The target is the flagellar FliJ protein from Planctomycetia.

Target sequence: MSELKKKIDRIRRIHSLETSQLNVLIGELARIDAMLASHQQRLDEFEALKRQGLEIDQACSIESLTQTNLWIDSIDRSIKIVREVLSKCESERAEARSRVMDQRARVRGLEILMDQRRLEFDADAMTQQMLLADENALKKYARN

Starting minibinder sequence: SKEKLKKAFDKGIKEAVKVLLKRFNISEKIITLFVKTMMELIADTDNPEAVIEVASDEDPEFGKIMRQFSEEHEEILSQ

Co-folded model of the target and the binder:
């Protein structure tokens, strides 16, 4: 009984530490998701700037068209960079998600162990209650 | 600190918009959005040199301002 309770308490402490680590990893994944949303918004903003440049161009002259093309080319190069950043963020997200899933499995494994040890503890306690009840019944019977 | 980062952003925006308004016949609103978007990208990317190179190709003074912002931003975060 005392030894089993010590095991349960040890597993509970480890579970608490591993759950805290899980929460840290979930926070990291949430940060990456926020970064993805930010970079997607930047991509949308560059795309809107590009559309505005194309819509403003009503010129019939080569000089005006050349100026618009230079502006569009600059925006396209920025879009290319944002897309590369998005690709890197997606890779980081996949790794962070994998770490979260691995940590969840560790926490779940500890929960299964805790449940198993709890069942063993409850079974031992029930056995002690039945032995005590049998002893008390024998005492009542012997008094007669 | 948050206030130092805001000051660095505000400084970079003012300087870069002023430079680009001299160069391009494009509205201040559009230039401001472009500059802000570029600076946010510099702040959040692990490769700010690529963004600074784009800015430098557009205008060497614009590139210099973006590099100065990138260095200030990194210095503030390292504290």
């Amino acid at each position: 009984m005392s030894e089993l309770k010590k095991k349960i308490d040890r597993i509970r402490r480890i579970h608490s530490l591993e759950t805290s680590q899980l929460n840290v990893l979930i926070g990291e994944l949430a940060r990456i998701d926020a970064m993805l949303a930010s970079h997607q918004q930047r991509l949308d903003e560059f795309e809107a700037l590009k559309r505005q440049g194309l819509e403003i161009d009503q010129a019939c002259s080569i000089e005006s068209l050349t100026q618009t093309n230079l502006w569009i080319d600059s925006i396209d190069r920025s879009i290319k960079i944002v897309r590369e950043v998005l690709s890197k963020c997606e890779s980081e997200r996949a790794e962070a998600r994998s770490r979260v899933m691995d940590q969840r499995a560790r926490v779940r494994g500890l929960e299964i162990l805790m449940d198993q040890r709890r069942l063993e503890f409850d079974a031992d306690a029930m056995t002690q209650q039945m032995l005590l009840a049998d002893e008390n019944a024998l005492k009542k019977y012997a008094r007669n | 600190s948050k206030e130092k980062l805001k000051k660095a952003f505000d400084k970079g925006i003012k300087e870069a918009v002023k430079v680009l308004l001299k160069r391009f016949n494009i509205s201040e609103k559009i230039i401001t959005l472009f500059v802000k978007t570029m600076m946010e990208l510099i702040a959040d990317t692990d490769n700010p040199e690529a963004v600074i190179e784009v800015a430098s190709d557009e205008d060497p003074e614009f590139g210099k301002i973006m590099r100065q912002f990138s260095e200030e931003h990194e210095e503030i975060l390292s504290q």

All structures here are computed, as is every verdict on whether a mutation strengthens, weakens or maintains binding; nothing is measured.

Round 1 makes I30T/F34L in the binder's second helix. I30 grazes target L49, Q52, I56 and W71, while F34 sits against target F46, L49, W71 and I75. The variant ranks lower, so the start remains the working design. No reliable bound arrangement emerges. Leucine may underfill the hydrophobic patch, but the two mutations cannot be separated.

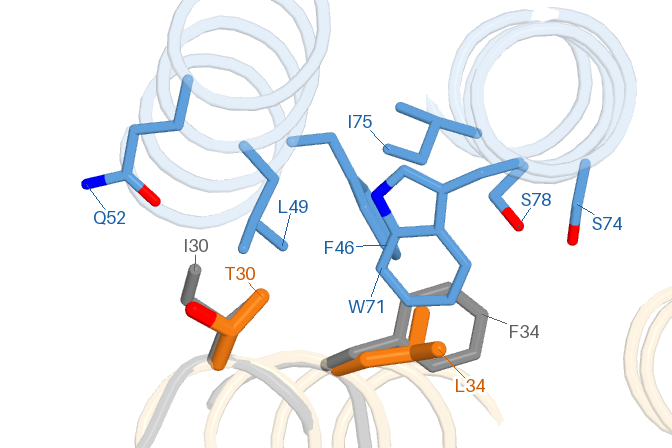
F34L and I30T, overlaid on the earlier pose near target F46, L49, Q52, W71 and I75, with old side chains gray, new ones orange and target residues blue. Each close-up shows one of several predicted models, with close polar atoms joined by dashes; the text counts only contacts that most of the models share.

Round 2 tries I26R/I30Q. Loop residue I26 rests on target W71, which I30 also brushes. The pair ranks far higher and becomes the working design. R26 keeps the W71 contact and hydrogen-bonds to target T68, while Q30 lies against target L49 and hydrogen-bonds to Q52. Target R77 switches its salt bridge from binder D57 to E58. Long polar side chains may suit this partly polar edge better than isoleucine, though neither mutation can be credited alone.

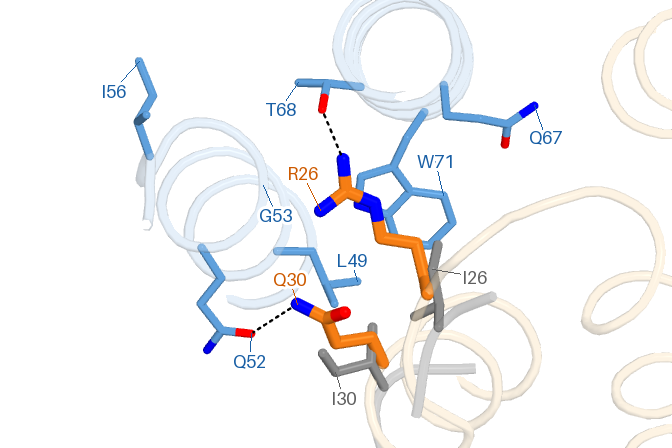
I26R and I30Q beside target L49, Q52, T68 and W71.

Round 3 tests R26M/T37L. R26 touches target T68 and W71; T37, in the second helix, meets target R42 and F46 and hydrogen-bonds to E45. The rank hardly moves, and the working design stays. Both new residues reach the same partners without hydrogen bonds, suggesting that nonpolar contact can substitute.

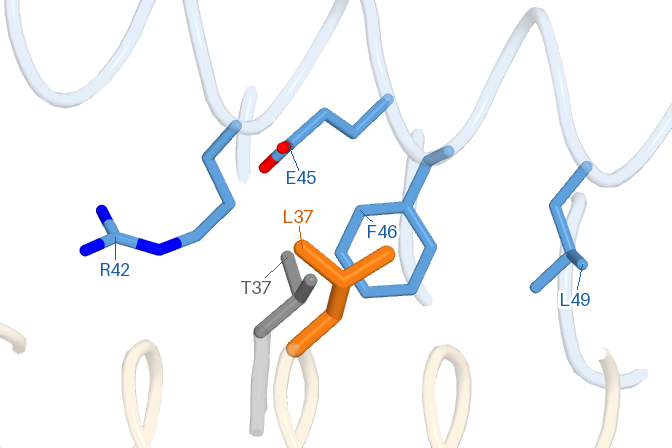
T37L with target R42, E45, F46 and L49.

Round 4 introduces M38Q/E40F in the second helix. M38 touches target F46, and E40 forms a salt bridge with target R42 close to the like-charged E45. The pair is predicted to be tolerated but is not kept. Q38 retains F46 and hydrogen-bonds to target S78, while F40 leans on R42. Relief of repulsion may offset the lost salt bridge.

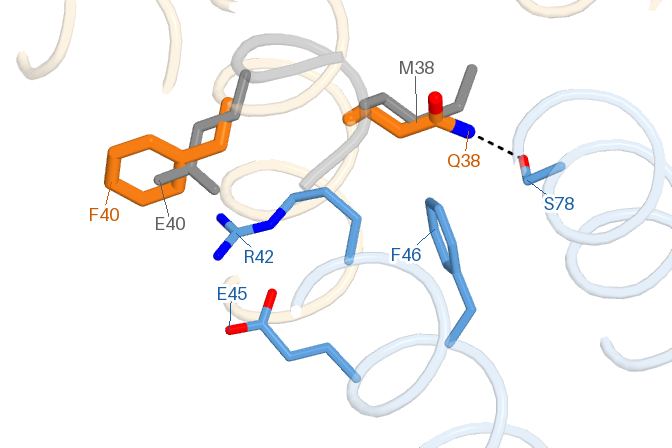
M38Q and E40F near target R42, E45, F46 and S78.

Round 5 makes L33G/F34D. Binder L33 lies against target E45 and L49, next to F34 in its hydrophobic patch. The variant ranks far lower and is dropped. It cannot be placed reliably on the target. Burying a carboxylate is probably costly, and glycine may also loosen the helix.

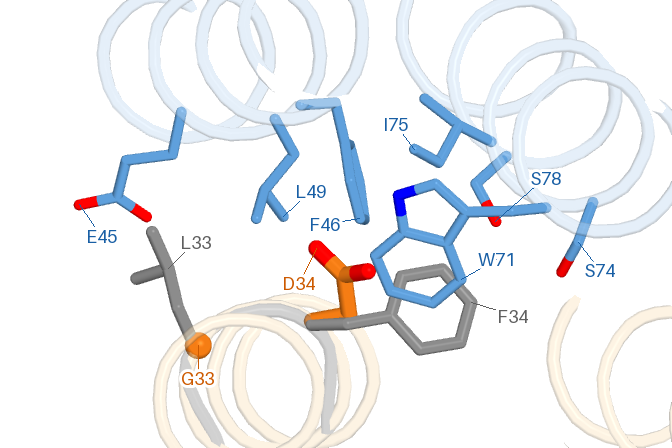
F34D and L33G, overlaid on the earlier pose by target E45, F46, L49, W71 and I75.

Round 6 tries I13E/T37L. I13, in the first helix, has no stable target contact; T37 meets target R42, E45 and F46. The result ranks level with the working design, which stands. E13 stays off the interface and L37 touches E45 and F46, again suggesting that the threonine hydroxyl is dispensable.

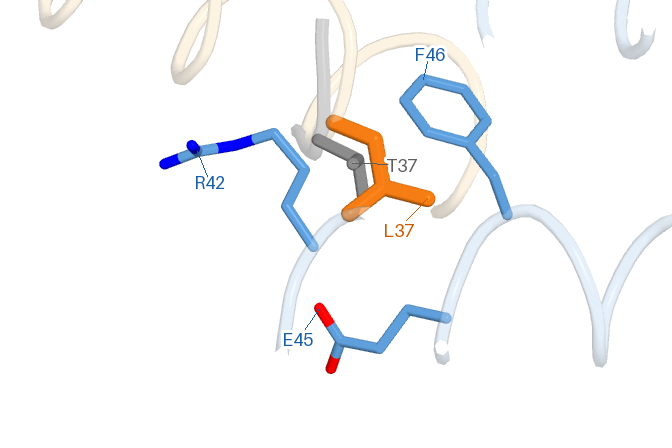
T37L beside target R42, E45 and F46.

Round 7 tests G12Y/T37L, pairing the same threonine mutation with another first-helix position that lacks a lasting target partner. The mutations are predicted to be neutral and are set aside. Y12 gains no steady contact, and L37 again rests on target E45 and F46. The added ring probably lies too far from the interface to matter.

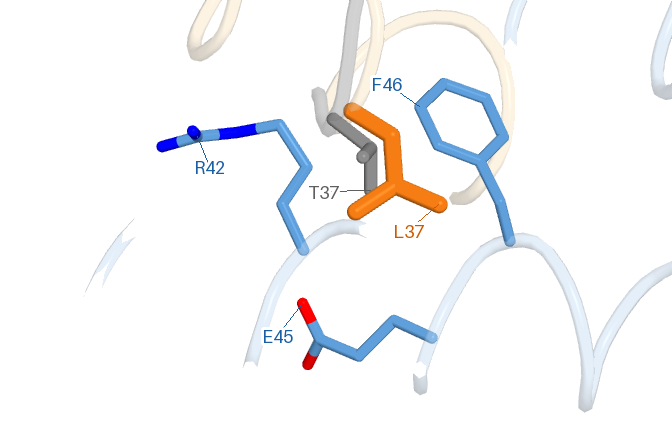
T37L facing target R42, E45 and F46.

Round 8 introduces F24W/F34E. Loop residue F24 touches target L70 and W71, and F34 contacts target F46, L49, W71 and I75. The pair is predicted to be severely damaging and is discarded. There is no dependable complex to inspect. As in round 5, an acid in the hydrophobic patch is the likely cause, although the bulkier W24 may contribute.

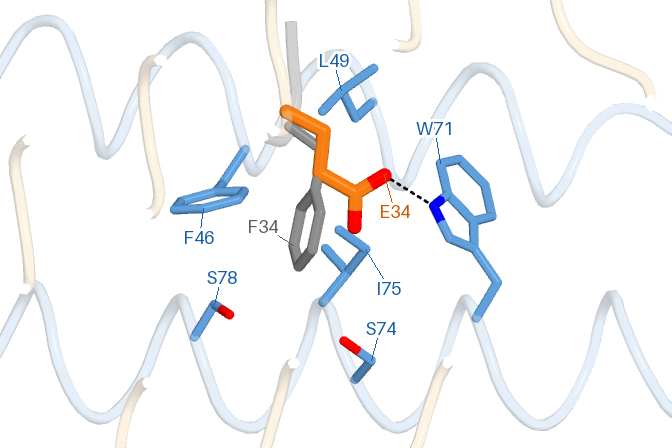
F34E among target F46, L49, W71 and I75.

Round 9 makes E53K/E58L in the third helix. E53 has no regular target partner, while E58 hydrogen-bonds to target S74 and forms a salt bridge with R77. The pair is predicted to be advantageous and is carried into the working design. L58 nestles against target L70, W71 and S74, and binder F24 shifts from L70 and W71 to target Q67. K53 sits near the like-charged target R77. Leucine's hydrophobic contact plausibly outweighs the lost polar bonds, though it is not tested alone.

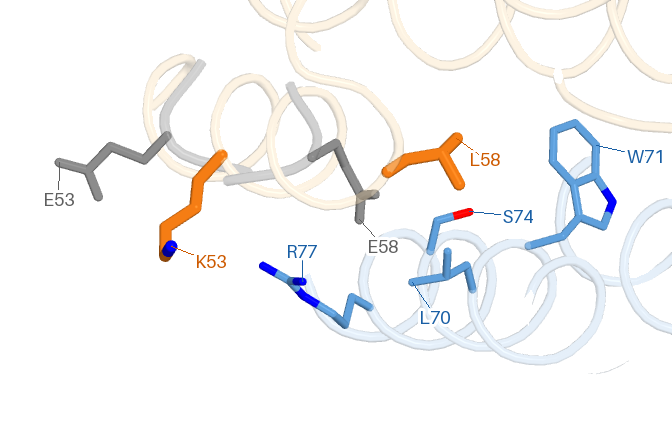
E58L and E53K with target L70, W71, S74 and R77.

Round 10 tries T37L/M38E. Both old residues touch target F46, and T37 also reaches target R42 and E45. The ranking is essentially unchanged, and neither mutation is kept. L37 retains those neighbours, while E38 touches F46 and hydrogen-bonds to target S78. That nearby hydroxyl may explain why position 38 accepts both glutamine and glutamate.

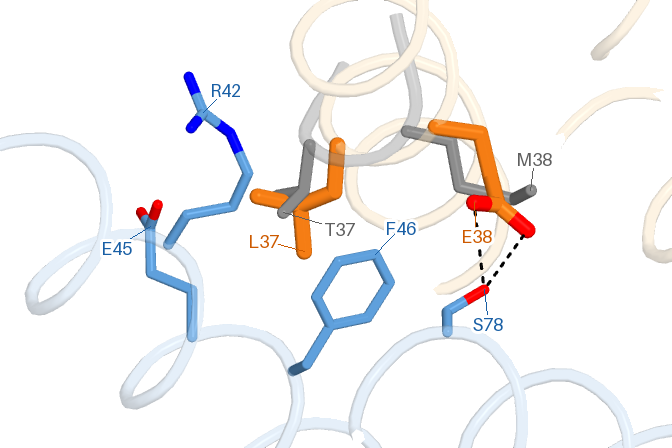
T37L and M38E near target R42, E45, F46 and S78.

Round 11 tests F34Y/K53L. F34 occupies the hydrophobic patch, and K53 lies near target R77. This variant ranks alongside the working design without replacing it. Y34 preserves the ring's contacts and adds a hydrogen bond to target S74; L53 only skims R77. The aromatic ring seems to be what matters, with no evident net gain from adding the hydroxyl and removing the charge.

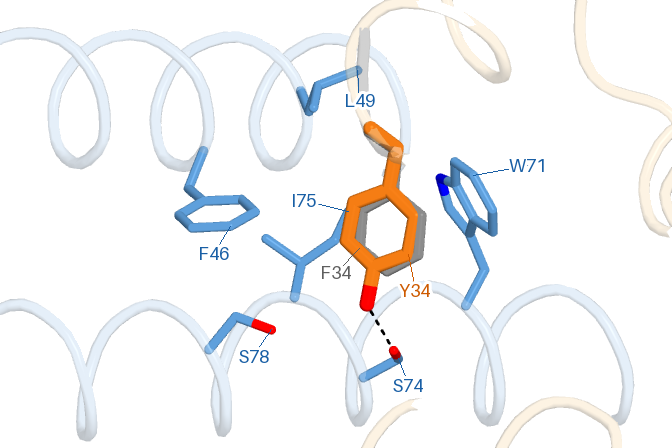
F34Y among target F46, L49, W71, S74 and I75.

Round 12 introduces L33E/L41K along the second helix. L33 contacts target E45 and L49, and L41 contacts target V82. The rank falls steeply, and the pair is rejected. No trustworthy binding geometry is predicted. Binder E33 would lie near target E45, and K41 near target R42, so charge repulsion may compound the loss of hydrophobic contact.

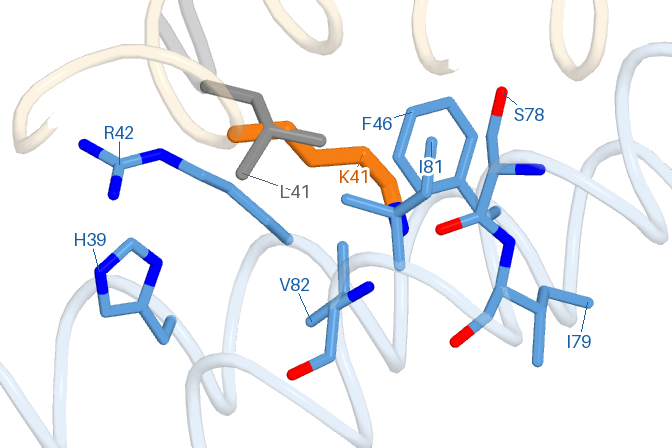
L41K, overlaid on the earlier pose near target R42, F46, I81 and V82.

Round 13 makes I31L/T45E. Second-helix I31 rests on target W71, and loop residue T45 just reaches target V85. Both are predicted to be tolerated together, and the working design holds. The replacements keep the same partners, probably because one swap is conservative and the other peripheral.

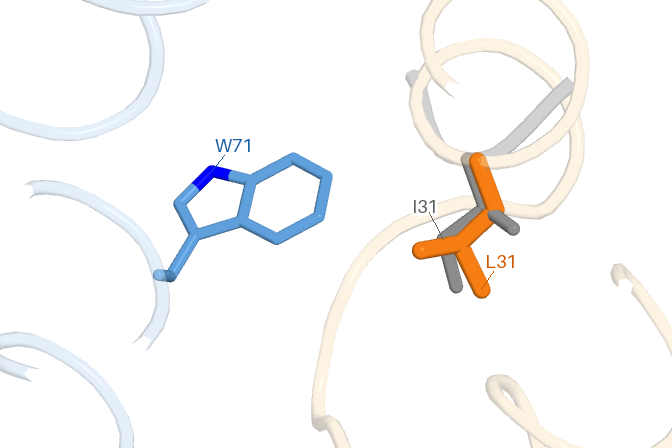
I31L beside target W71.

Round 14 tries R26K/Q30R. R26 now touches target W71 and hydrogen-bonds to T68 and the backbone of G53; Q30 lies against target L49 and Q52. The variant ranks about the same and is not adopted. K26 keeps only W71, while R30 retains both partners and hydrogen-bonds to Q52. Either that bond compensates, or the bonds from position 26 contribute little.

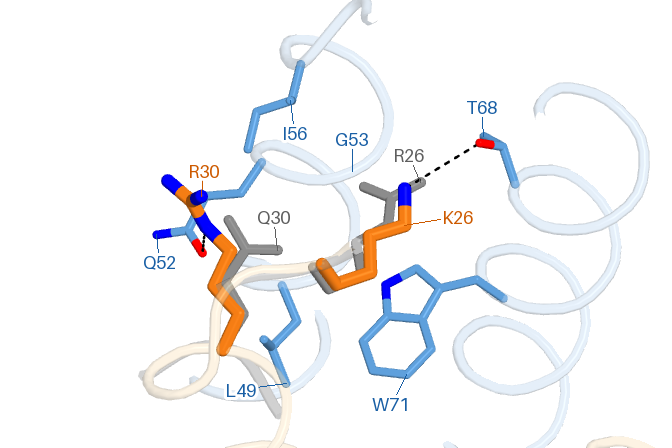
R26K and Q30R with target L49, Q52, G53, T68 and W71.

Round 15 tests D44N/D57E. D44, in the second helix, touches target M35 and forms a salt bridge with R42; D57, in the third, pairs with target R77. The predicted effect is negligible, so the working design stays. N44 still touches R42 and makes a backbone hydrogen bond to target H39, while E57 preserves its salt bridge. The charge at position 44 appears replaceable.

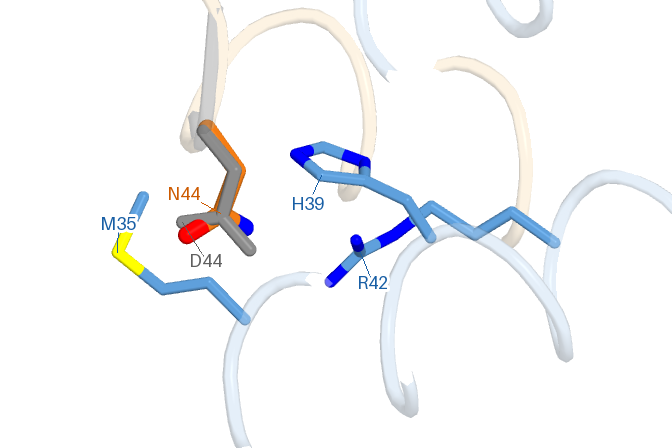
D44N near target M35, H39 and R42.

Round 16 introduces Q30E/L33I. Q30 contacts target L49 and Q52, and L33 contacts target E45 and L49. The rank holds steady, and the pair is left behind. E30 turns to target W71, while I33 keeps L49. Position 30 seems to accept long polar side chains of either charge, and isoleucine probably preserves the hydrophobic role of position 33.

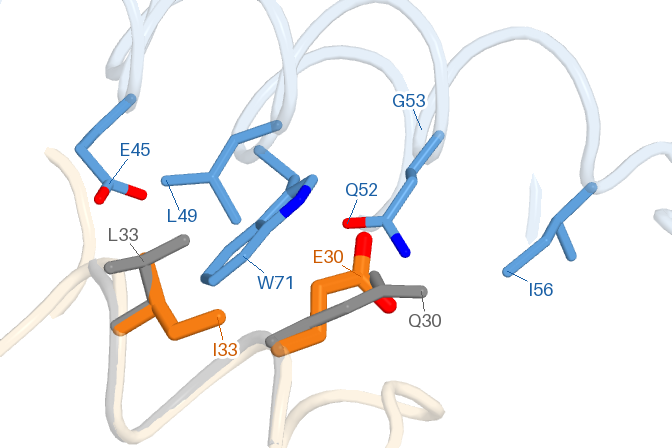
Q30E and L33I beside target E45, L49, Q52 and W71.

Round 17 makes R26L/F69Y. R26 engages target G53, T68 and W71, whereas F69, in the fourth helix, has no consistent target contact. The mutations are predicted to be tolerated, leaving the working design unchanged. L26 touches only W71, and Y69 remains off the interface. This further suggests that arginine's hydrogen bonds are not essential.

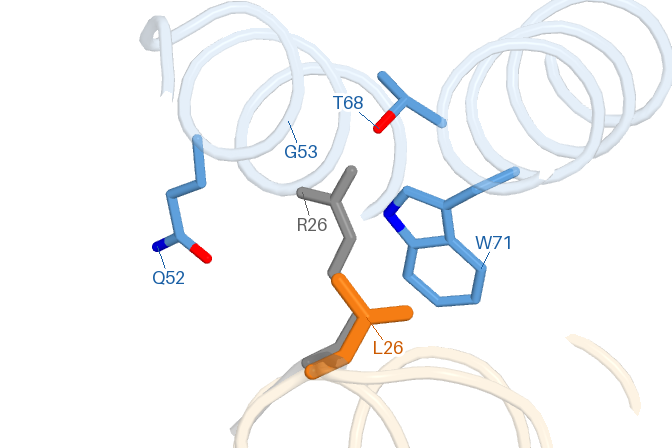
R26L with target Q52, G53, T68 and W71.

The best design overall is the working design from round 9, carrying I26R/I30Q/E53K/E58L. It ranks far higher than the start, and its interface is predicted with confidence.

Final sequence: SKEKLKKAFDKGIKEAVKVLLKRFNRSEKQITLFVKTMMELIADTDNPEAVIKVASDLDPEFGKIMRQFSEEHEEILSQ

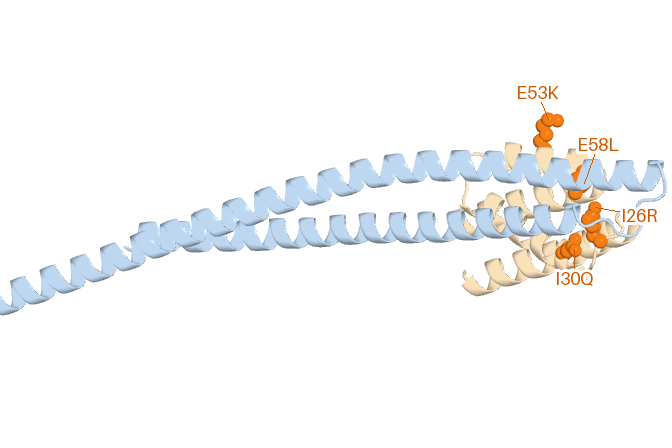
The whole final complex, with the target pale blue, the binder pale orange and the side chains that differ from the start as orange spheres.

The predictions favor a binder whose second helix lays a hydrophobic face along FliJ. At its centre, position 34 wants an aromatic ring, phenylalanine or tyrosine, against target F46, L49, W71 and I75. Flanking it are an aliphatic residue at 33 for target L49 and leucine at 41 for target V82. The higher-ranking designs add a long polar side chain at 30, near target L49 and Q52, and leucine at 58, against target L70 and W71, although each arrives with a partner mutation.

Other binder positions allow more freedom. Position 26 keeps its contact with target W71 as arginine, lysine, methionine or leucine; 37 takes threonine or leucine; and 38 takes methionine, glutamine or glutamate. Binder acids at 40, 44, 46 and 57 pair with target R42, K88 and R77, though those at 40 and 44 can each be replaced without a clear predicted cost. The predictions disfavor variants that shrink or charge the hydrophobic face, especially those that put an acid at 34 or charges at 33 and 41 together.